Student: The target is a bacterial cell wall hydrolase SleB domain-containing protein, with this sequence: MLNIESELHELAITTWLESSSEGFCGMLAVAHVILNRVEDKRWPGTIRSVVHQPYQFSCWNSDQGMDNWRAYRLEAIHESPAWKECLKVCCGAYFGFLPDPTDGSCHYLVSEIADRTHWAEGVEPTVVIGAHSFFNNVD

The starting binder is a nanobody, numbered sequentially along its chain: QVQLQESGGGLVQPGGSLRLSCAASGDIRRFYAMGWYRQSPGKQRELVATIFGFGIELHVYSVKGRFTISRENAKNAWYLQMNSLKPEDTGVYYCHAPYDIRDSSWGQGTQVTVSS

Computed backbone of the complex, before any changes:
């Protein structure tokens, strides 16, 4: 049975780890990408499954450097002003109070690496928000 | 379907205060979220404030520090405290309590008029 609190927690932790430096709009965009994947048949149907897919969100990668970085970040999460804003963003997105700024995007990356990323080569971003490019046109 | 009823609107001078209420026909503890929206003449309905439940009661929206949203389980109602009201706050205020993005309950609205 789906546990909404657990799903919101998975959304918020992932969004915070991925985009806490991007502010309200950047976090909202990442949160909506995750939610858009949940609704898309190409991806699993729960937030937990989407965010923990191997190699989809680097914040969950299993390697020594990332494990250390994640542990360091999570130790101070409750002291982060961005964490409270992230919770607000994710709840707002999940319940439909905050509209999707990405036009249904299911892919994003740091804009700086778009020309080095095979699926993004020659693909125009749907929208750029902060340091990220978002794409609703990737198969 | 839960029915929602707004009350507490009225005419108020600039700088004044109003407290809006949103009463529910069912137990409000089963809602994970509630929001207040307003619609000014000739404009689309816009979000004003939201409050979340299920052990996370963050006041994720407070419009420009003048409005405070709250939940009172004992009265089975949500409230919007509006302080330092301005003429641009004039509009019909609606409460909205979705279960998910597709399932929503809206009130009928209460008129707030801020006028000299």
């Amino acid at each position: 049975m789906l546990n909404i609190e657990s799903e919101l927690h998975e959304l918020a932790i992932t969004t915070w780890l991925e985009s806490s430096s991007e502010g309200f709009c950047g976090m909202l965009a990442v949160a909506h990408v995750i939610l858009n994947r949940v609704e898309d048949k190409r991806w699993p149907g729960t937030i937990r499954s989407v965010v923990h897919q191997p190699y989809q969100f680097s914040c969950w990668n299993s390697d020594q450097g990332m494990d250390n970085w994640r542990a360091y970040r999570l130790e101070a999460i409750h002291e982060s002003p961005a964490w409270k804003e992230c919770l607000k963003v994710c709840c707002g997105a999940y319940f439909g109070f905050l509209p999707d700024p990405t036009d249904g995007s299911c892919h994003y990356l740091v804009s700086e690496i778009a020309d080095r990323t095979h699926w993004a080569e020659g693909v125009e971003p749907t929208v750029v928000i902060g340091a990220h490019s978002f794409f609703n046109n990737v198969d | 379907q839960v029915q929602l009823q707004e009350s507490g609107g009225g005419l108020v001078q600039p700088g004044g205060s109003l407290r809006l209420s949103c009463a529910a026909s069912g137990d409000i503890r089963r809602f994970y979220a509630m929001g207040w929206y307003r619609q000014s003449p000739g404009k689309q309905r816009e979000l004003v404030a939201t409050i979340f439940g299920f052990g996370i009661e963050l006041h994720v929206y407070s419009v420009k520090g003048r409005f405070t949203i709250s939940r009172e389980n004992a009265k089975n109602a949500w409230y919007l405290q509006m302080n330092s009201l301005k003429p641009e706050d004039t509009g019909v205020y609606y409460c909205h309590a979705p279960y998910d993005i597709r399932d929503s309950s809206w009130g009928q609205g209460t008129q707030v008029t801020v006028s000299s």

Where do they meet?

Tutor: All structures and binding effects here are computed rather than measured. The site is a mostly helical surface with an adjoining loop. Target F95 and F97 are surrounded by binder Y32 and A33 in CDR1, T50 and F52 in CDR2, P98 in CDR3, and framework Y37 and L47. Binder F54 rests against target E5 and L8.

Student: Does I to L at position 101 reduce the binder's predicted hold?

Tutor: No, the modelled hold is about the same. In CDR3, I101 has no steady contact, while leucine meets target Y94. That extra packing seems to add little, so the starting design remains the current lead.

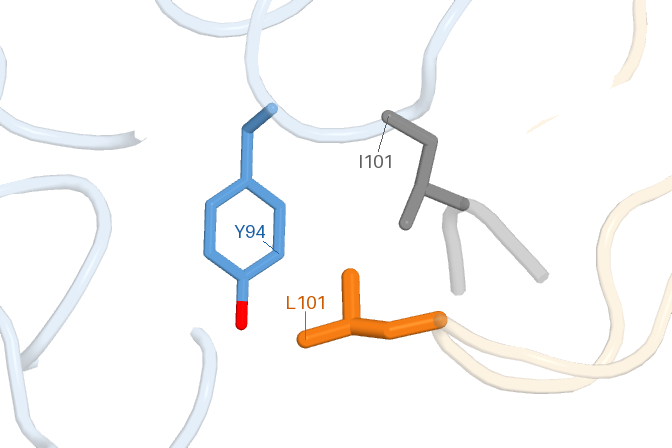
I to L at position 101 beside target Y94, with the old side chain gray, the new one orange and target residues blue. In every panel, a dashed line is a polar contact in that particular model; the description keeps to bonds found in a majority of the models.

Student: Give a verdict on F to Y at position 52: tighter, looser or the same?

Tutor: Looser, by prediction. F52 lies against target C91, F95 and F97, and with tyrosine the binder has no reliable placement. The added hydroxyl may be hard to bury in such nonpolar surroundings.

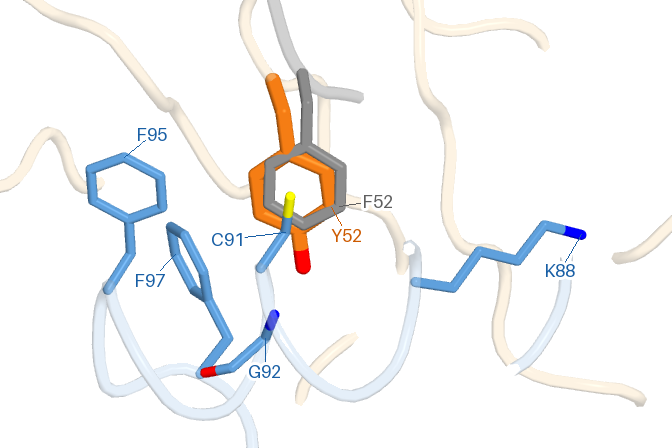
F to Y at position 52, with target C91, F95 and F97.

Student: Does F to L at position 52 lose or gain affinity?

Tutor: It loses predicted affinity, and the pose is again uncertain. Leucine is hydrophobic but smaller and not flat, which suggests that the contact with target F95 and F97 depends on shape too.

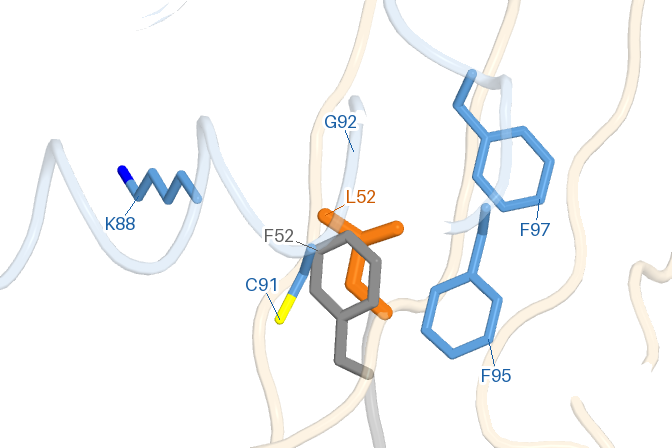
F to L at position 52, with target C91, F95 and F97.

Student: What's the binding outcome of F to Y at position 54?

Tutor: A predicted reduction. In CDR2, F54 packs against target E5 and L8, whereas the variant has no dependable pose. A hydroxyl may suit this particular arrangement poorly, so phenylalanine stays.

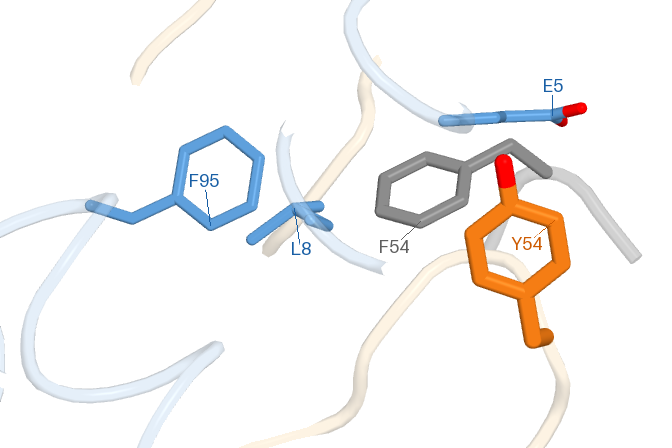
F to Y at position 54, overlaid on the earlier pose near target E5, L8 and F95.

Student: True or false: G to L at position 53 with E to T at position 57 would outperform the current lead.

Tutor: True, it is predicted to bind better and becomes the current lead. Neither original CDR2 residue has a steady contact. Now L53 grazes target L8 and F95, T57 brushes target K88, and binder L58 packs against that lysine. The loop may sit more snugly, though neither substitution can be credited alone.

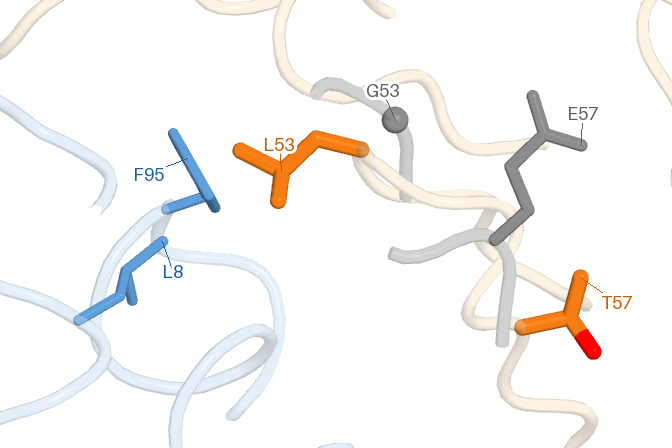
G to L at position 53 and E to T at position 57, with target L8 and F95.

Student: Suppose someone swaps in Y to W at position 32 and F to R at position 52. Is that an upgrade?

Tutor: No, a large predicted downgrade. Binder Y32 covers target I4 and F95, and F52 contacts target C91, G92, F95 and F97. The variant finds no convincing pose. Burying arginine's charge is a plausible cause, but tryptophan's bulk could contribute.

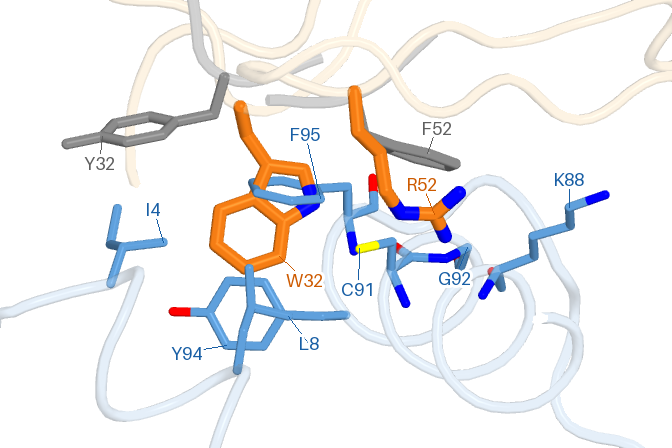
Y to W at position 32 and F to R at position 52, overlaid on the earlier pose near target I4, C91 and F95.

Student: Does F to H at position 52 with L to Q at position 53 weaken the hold?

Tutor: Yes, the predicted hold is far weaker, with no trustworthy placement. Both substitutions put polar groups where nonpolar side chains meet the target, F52 at the aromatic patch and L53 lightly at L8 and F95. Shedding water there is probably costly.

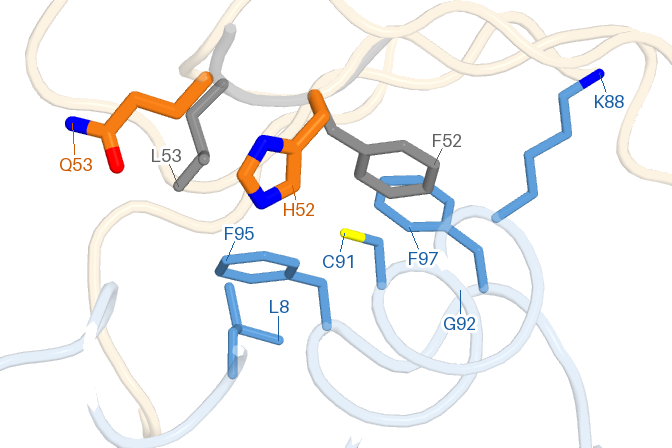
F to H at position 52 and L to Q at position 53, overlaid on the earlier pose near target L8, F95 and F97.

Student: Your verdict on F to Y at position 52 with I to D at position 101?

Tutor: Much looser in the prediction, and the pose is unresolved. I101 has no steady contact to lose, while F52 has its aromatic packing. Tyrosine is already unfavorable by itself, so aspartate's share is unclear.

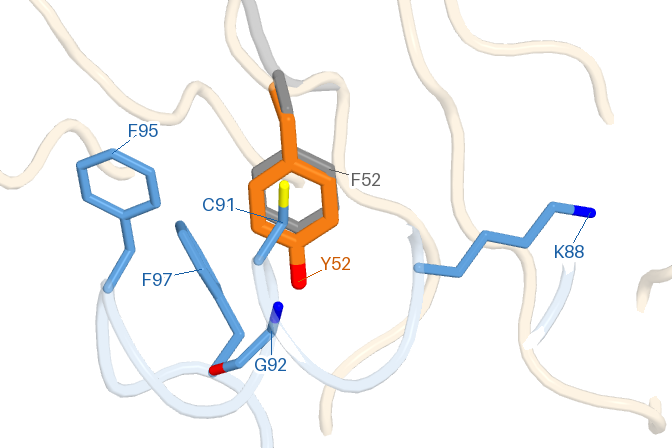
F to Y at position 52, overlaid on the earlier pose near target C91, F95 and F97.

Student: Does M to S at position 34 with G to L at position 35 lose or gain affinity?

Tutor: It loses a great deal of predicted affinity. Both original CDR1 residues only skim target F97, yet the variant has no reliable pose. Position 34 usually faces a nanobody's core, so serine might loosen the fold, while leucine might crowd F97.

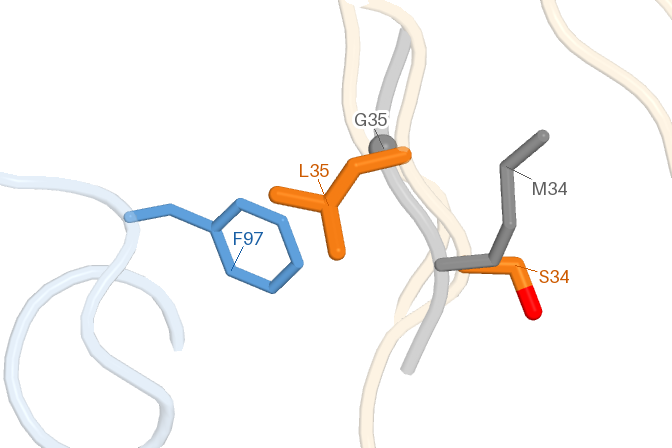
M to S at position 34 and G to L at position 35, overlaid on the earlier pose near target F97.

Student: What's the outcome of I to R at position 101?

Tutor: A predicted improvement, making this the current lead. Where isoleucine has no steady partner, arginine lies against target L35, E39 and Y94 and forms a salt bridge with E39. Binder P98 gains packing on target F95, while F54 loses packing on target E5. Since leucine changes little here, reach and positive charge probably matter.

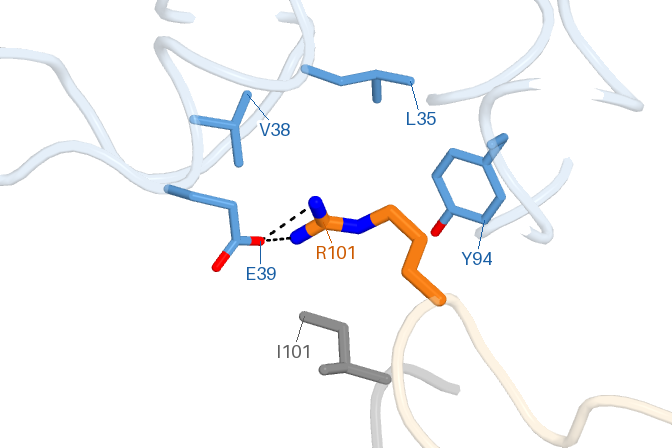
I to R at position 101, with target L35, E39 and Y94.

Student: True or false: T to A at position 57 would outperform the current lead.

Tutor: False, it is predicted to underperform. Either residue just brushes target K88, so the contacts don't explain the loss. Threonine stays.

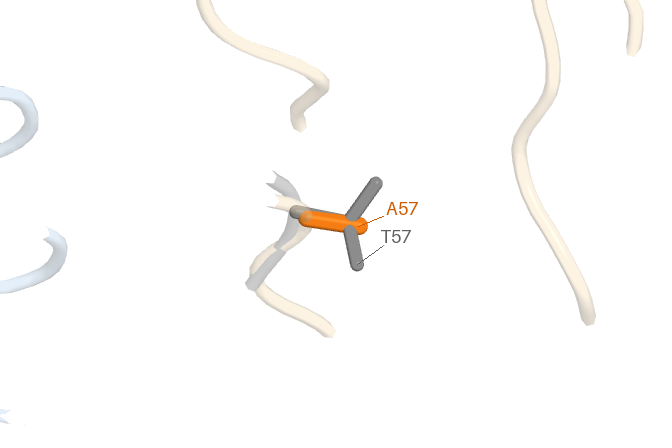
T to A at position 57, with no target residue close enough to be drawn.

Student: Would A to L at position 33 with F to Y at position 52 be an upgrade?

Tutor: No, a steep predicted downgrade, with no credible pose. A33 and F52 both press against target F95 and F97, so enlarging them may overfill the space. Tyrosine's known penalty leaves leucine's role uncertain.

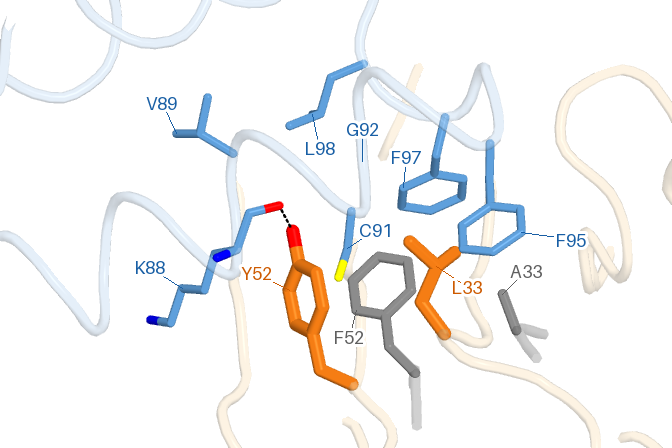
A to L at position 33 and F to Y at position 52, with target C91, F95 and F97.

Student: Does F to Y at position 54 reduce the current lead's hold?

Tutor: No, the predicted hold becomes firmer, and this is now the current lead. F54 by this stage only grazes target E5, whereas tyrosine hydrogen-bonds to it. The same substitution is unfavorable in the starting design, so the intervening changes may position the ring where its hydroxyl finds a partner.

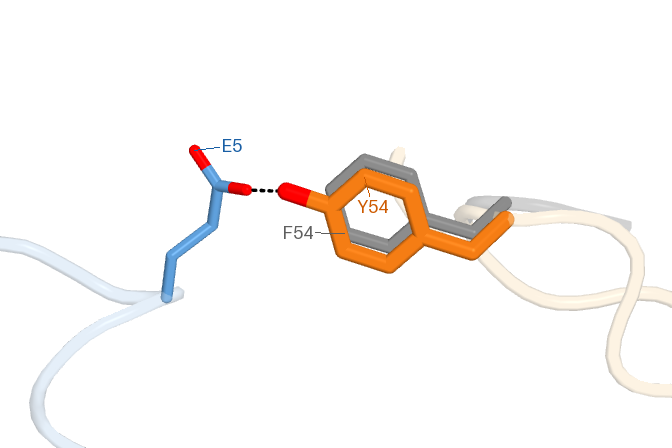
F to Y at position 54, with target E5.

Student: Tighter, looser or the same for G to D at position 55 with P to A at position 98?

Tutor: Far looser, as modelled. Position 55 has no steady contact either way. P98 packs on target F95 and F97, and alanine gives that up. Binder R101 gains a hydrogen bond to target Y94's backbone but loses packing on E39. Losing proline's rigid ring is a likely cause, although replacing glycine could also strain CDR2.

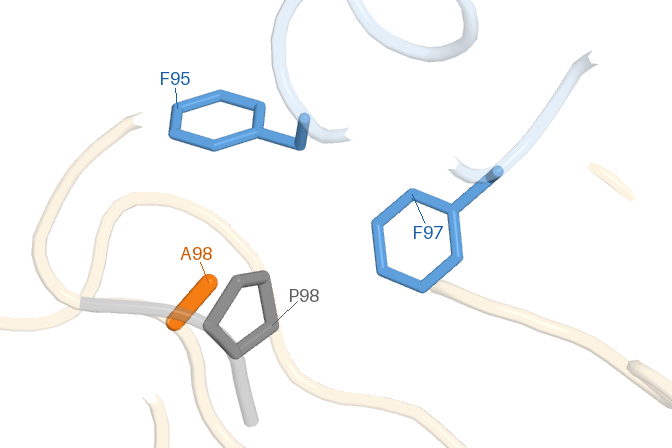
P to A at position 98, with target F95 and F97.

Student: Does R to T at position 101 lose or gain affinity?

Tutor: It loses predicted affinity. Threonine keeps the contact with target Y94 but gives up L35 and the E39 salt bridge. As with leucine, touching Y94 alone seems insufficient.

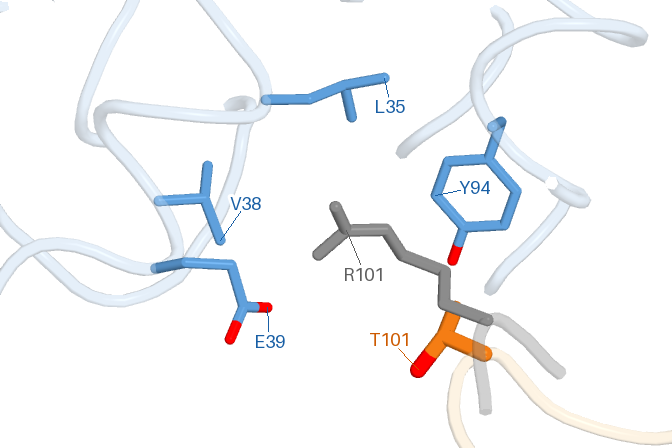
R to T at position 101, with target L35, E39 and Y94.

Student: What comes of L to D at position 53 with L to Q at position 58?

Tutor: A large predicted reduction. L53 lightly touches target E5 and L8, while aspartate makes no steady contact. L58, by now against target F24 and L98, becomes a glutamine that merely grazes K88. Binder F52 also loses target F95, and Y54 loses its hydrogen bond. Repulsion from E5 and lost hydrophobic packing could both unsettle CDR2.

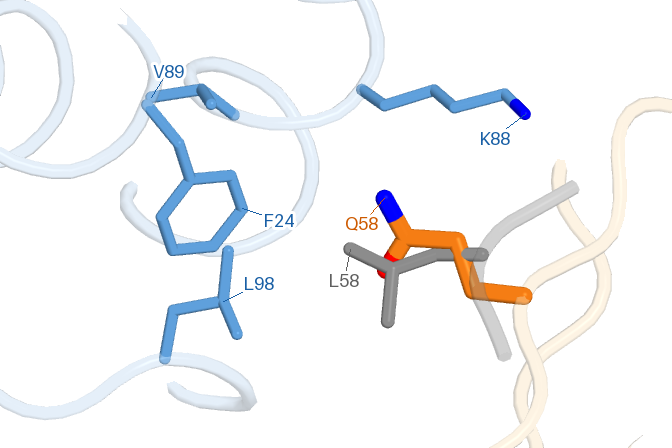
L to Q at position 58, with target F24, K88 and L98.

Student: True or false: Y to R at position 99 with D to S at position 100 would outperform the current lead.

Tutor: True, it is predicted to do so and takes over as the current lead. Y99 skims target I4 and D100 skims target F95, and both replacements lightly touch Y94 and F95. The bigger change is at binder R101, which trades packing on target E39 and Y94 for hydrogen bonds to target H32 and N36 and a backbone-to-backbone bond with Y94. The pair may work indirectly, by reshaping CDR3.

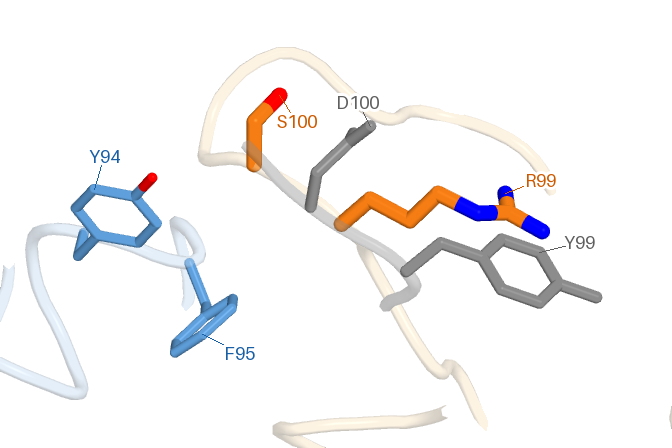
Y to R at position 99 and D to S at position 100, with target Y94 and F95.

Student: Suppose someone swaps in A to F at position 33. Is that an upgrade?

Tutor: No, a severe predicted downgrade. Alanine fits against target F95 and F97, while phenylalanine leaves the binder without a reliable pose. There is probably no room for another ring.

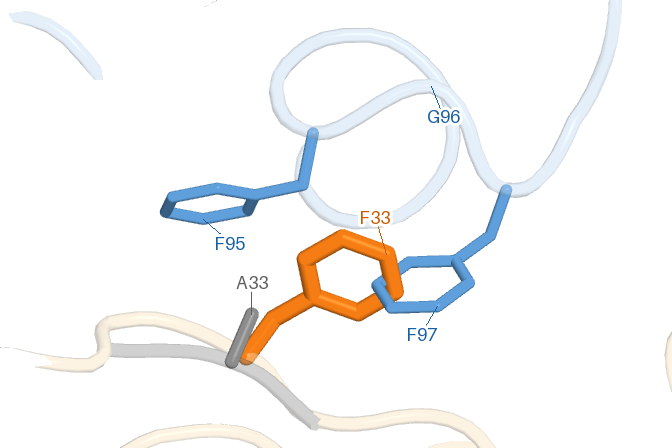
A to F at position 33, overlaid on the earlier pose near target F95, G96 and F97.

Student: Which design is best overall?

Tutor: The one carrying L53, Y54, T57, R99, S100 and R101. It is predicted to bind far better than the start, with a confidently modelled interface. Its sequence is: QVQLQESGGGLVQPGGSLRLSCAASGDIRRFYAMGWYRQSPGKQRELVATIFLYGITLHVYSVKGRFTISRENAKNAWYLQMNSLKPEDTGVYYCHAPRSRRDSSWGQGTQVTVSS

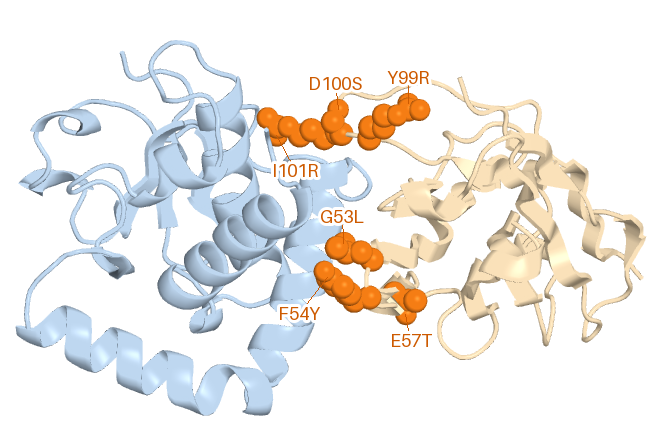
The final complex, with the target pale blue, the binder pale orange and side chains that differ from the start as orange spheres.

Student: So what does this target want from a binder?

Tutor: The predictions favor a close, largely nonpolar fit around target F95 and F97. On the binder, that means phenylalanine at 52, a small residue at 33 and proline at 98, supported by Y32, Y37, L47 and T50. In CDR2, they favor leucines at 53 and 58 and threonine at 57, with tyrosine at 54 only where it can hydrogen-bond to target E5. In CDR3, they favor a long, positive side chain at 101, with R99 and S100 beside it. R101 bonds to target H32, N36 and Y94, and both R101 and R102 form salt bridges with target E39.

They disfavor every replacement tried at 52, bulk at 33 and shortening R101. The paired changes also argue, less directly, against polar residues at 53 and 58 and against disturbing binder M34 and G35.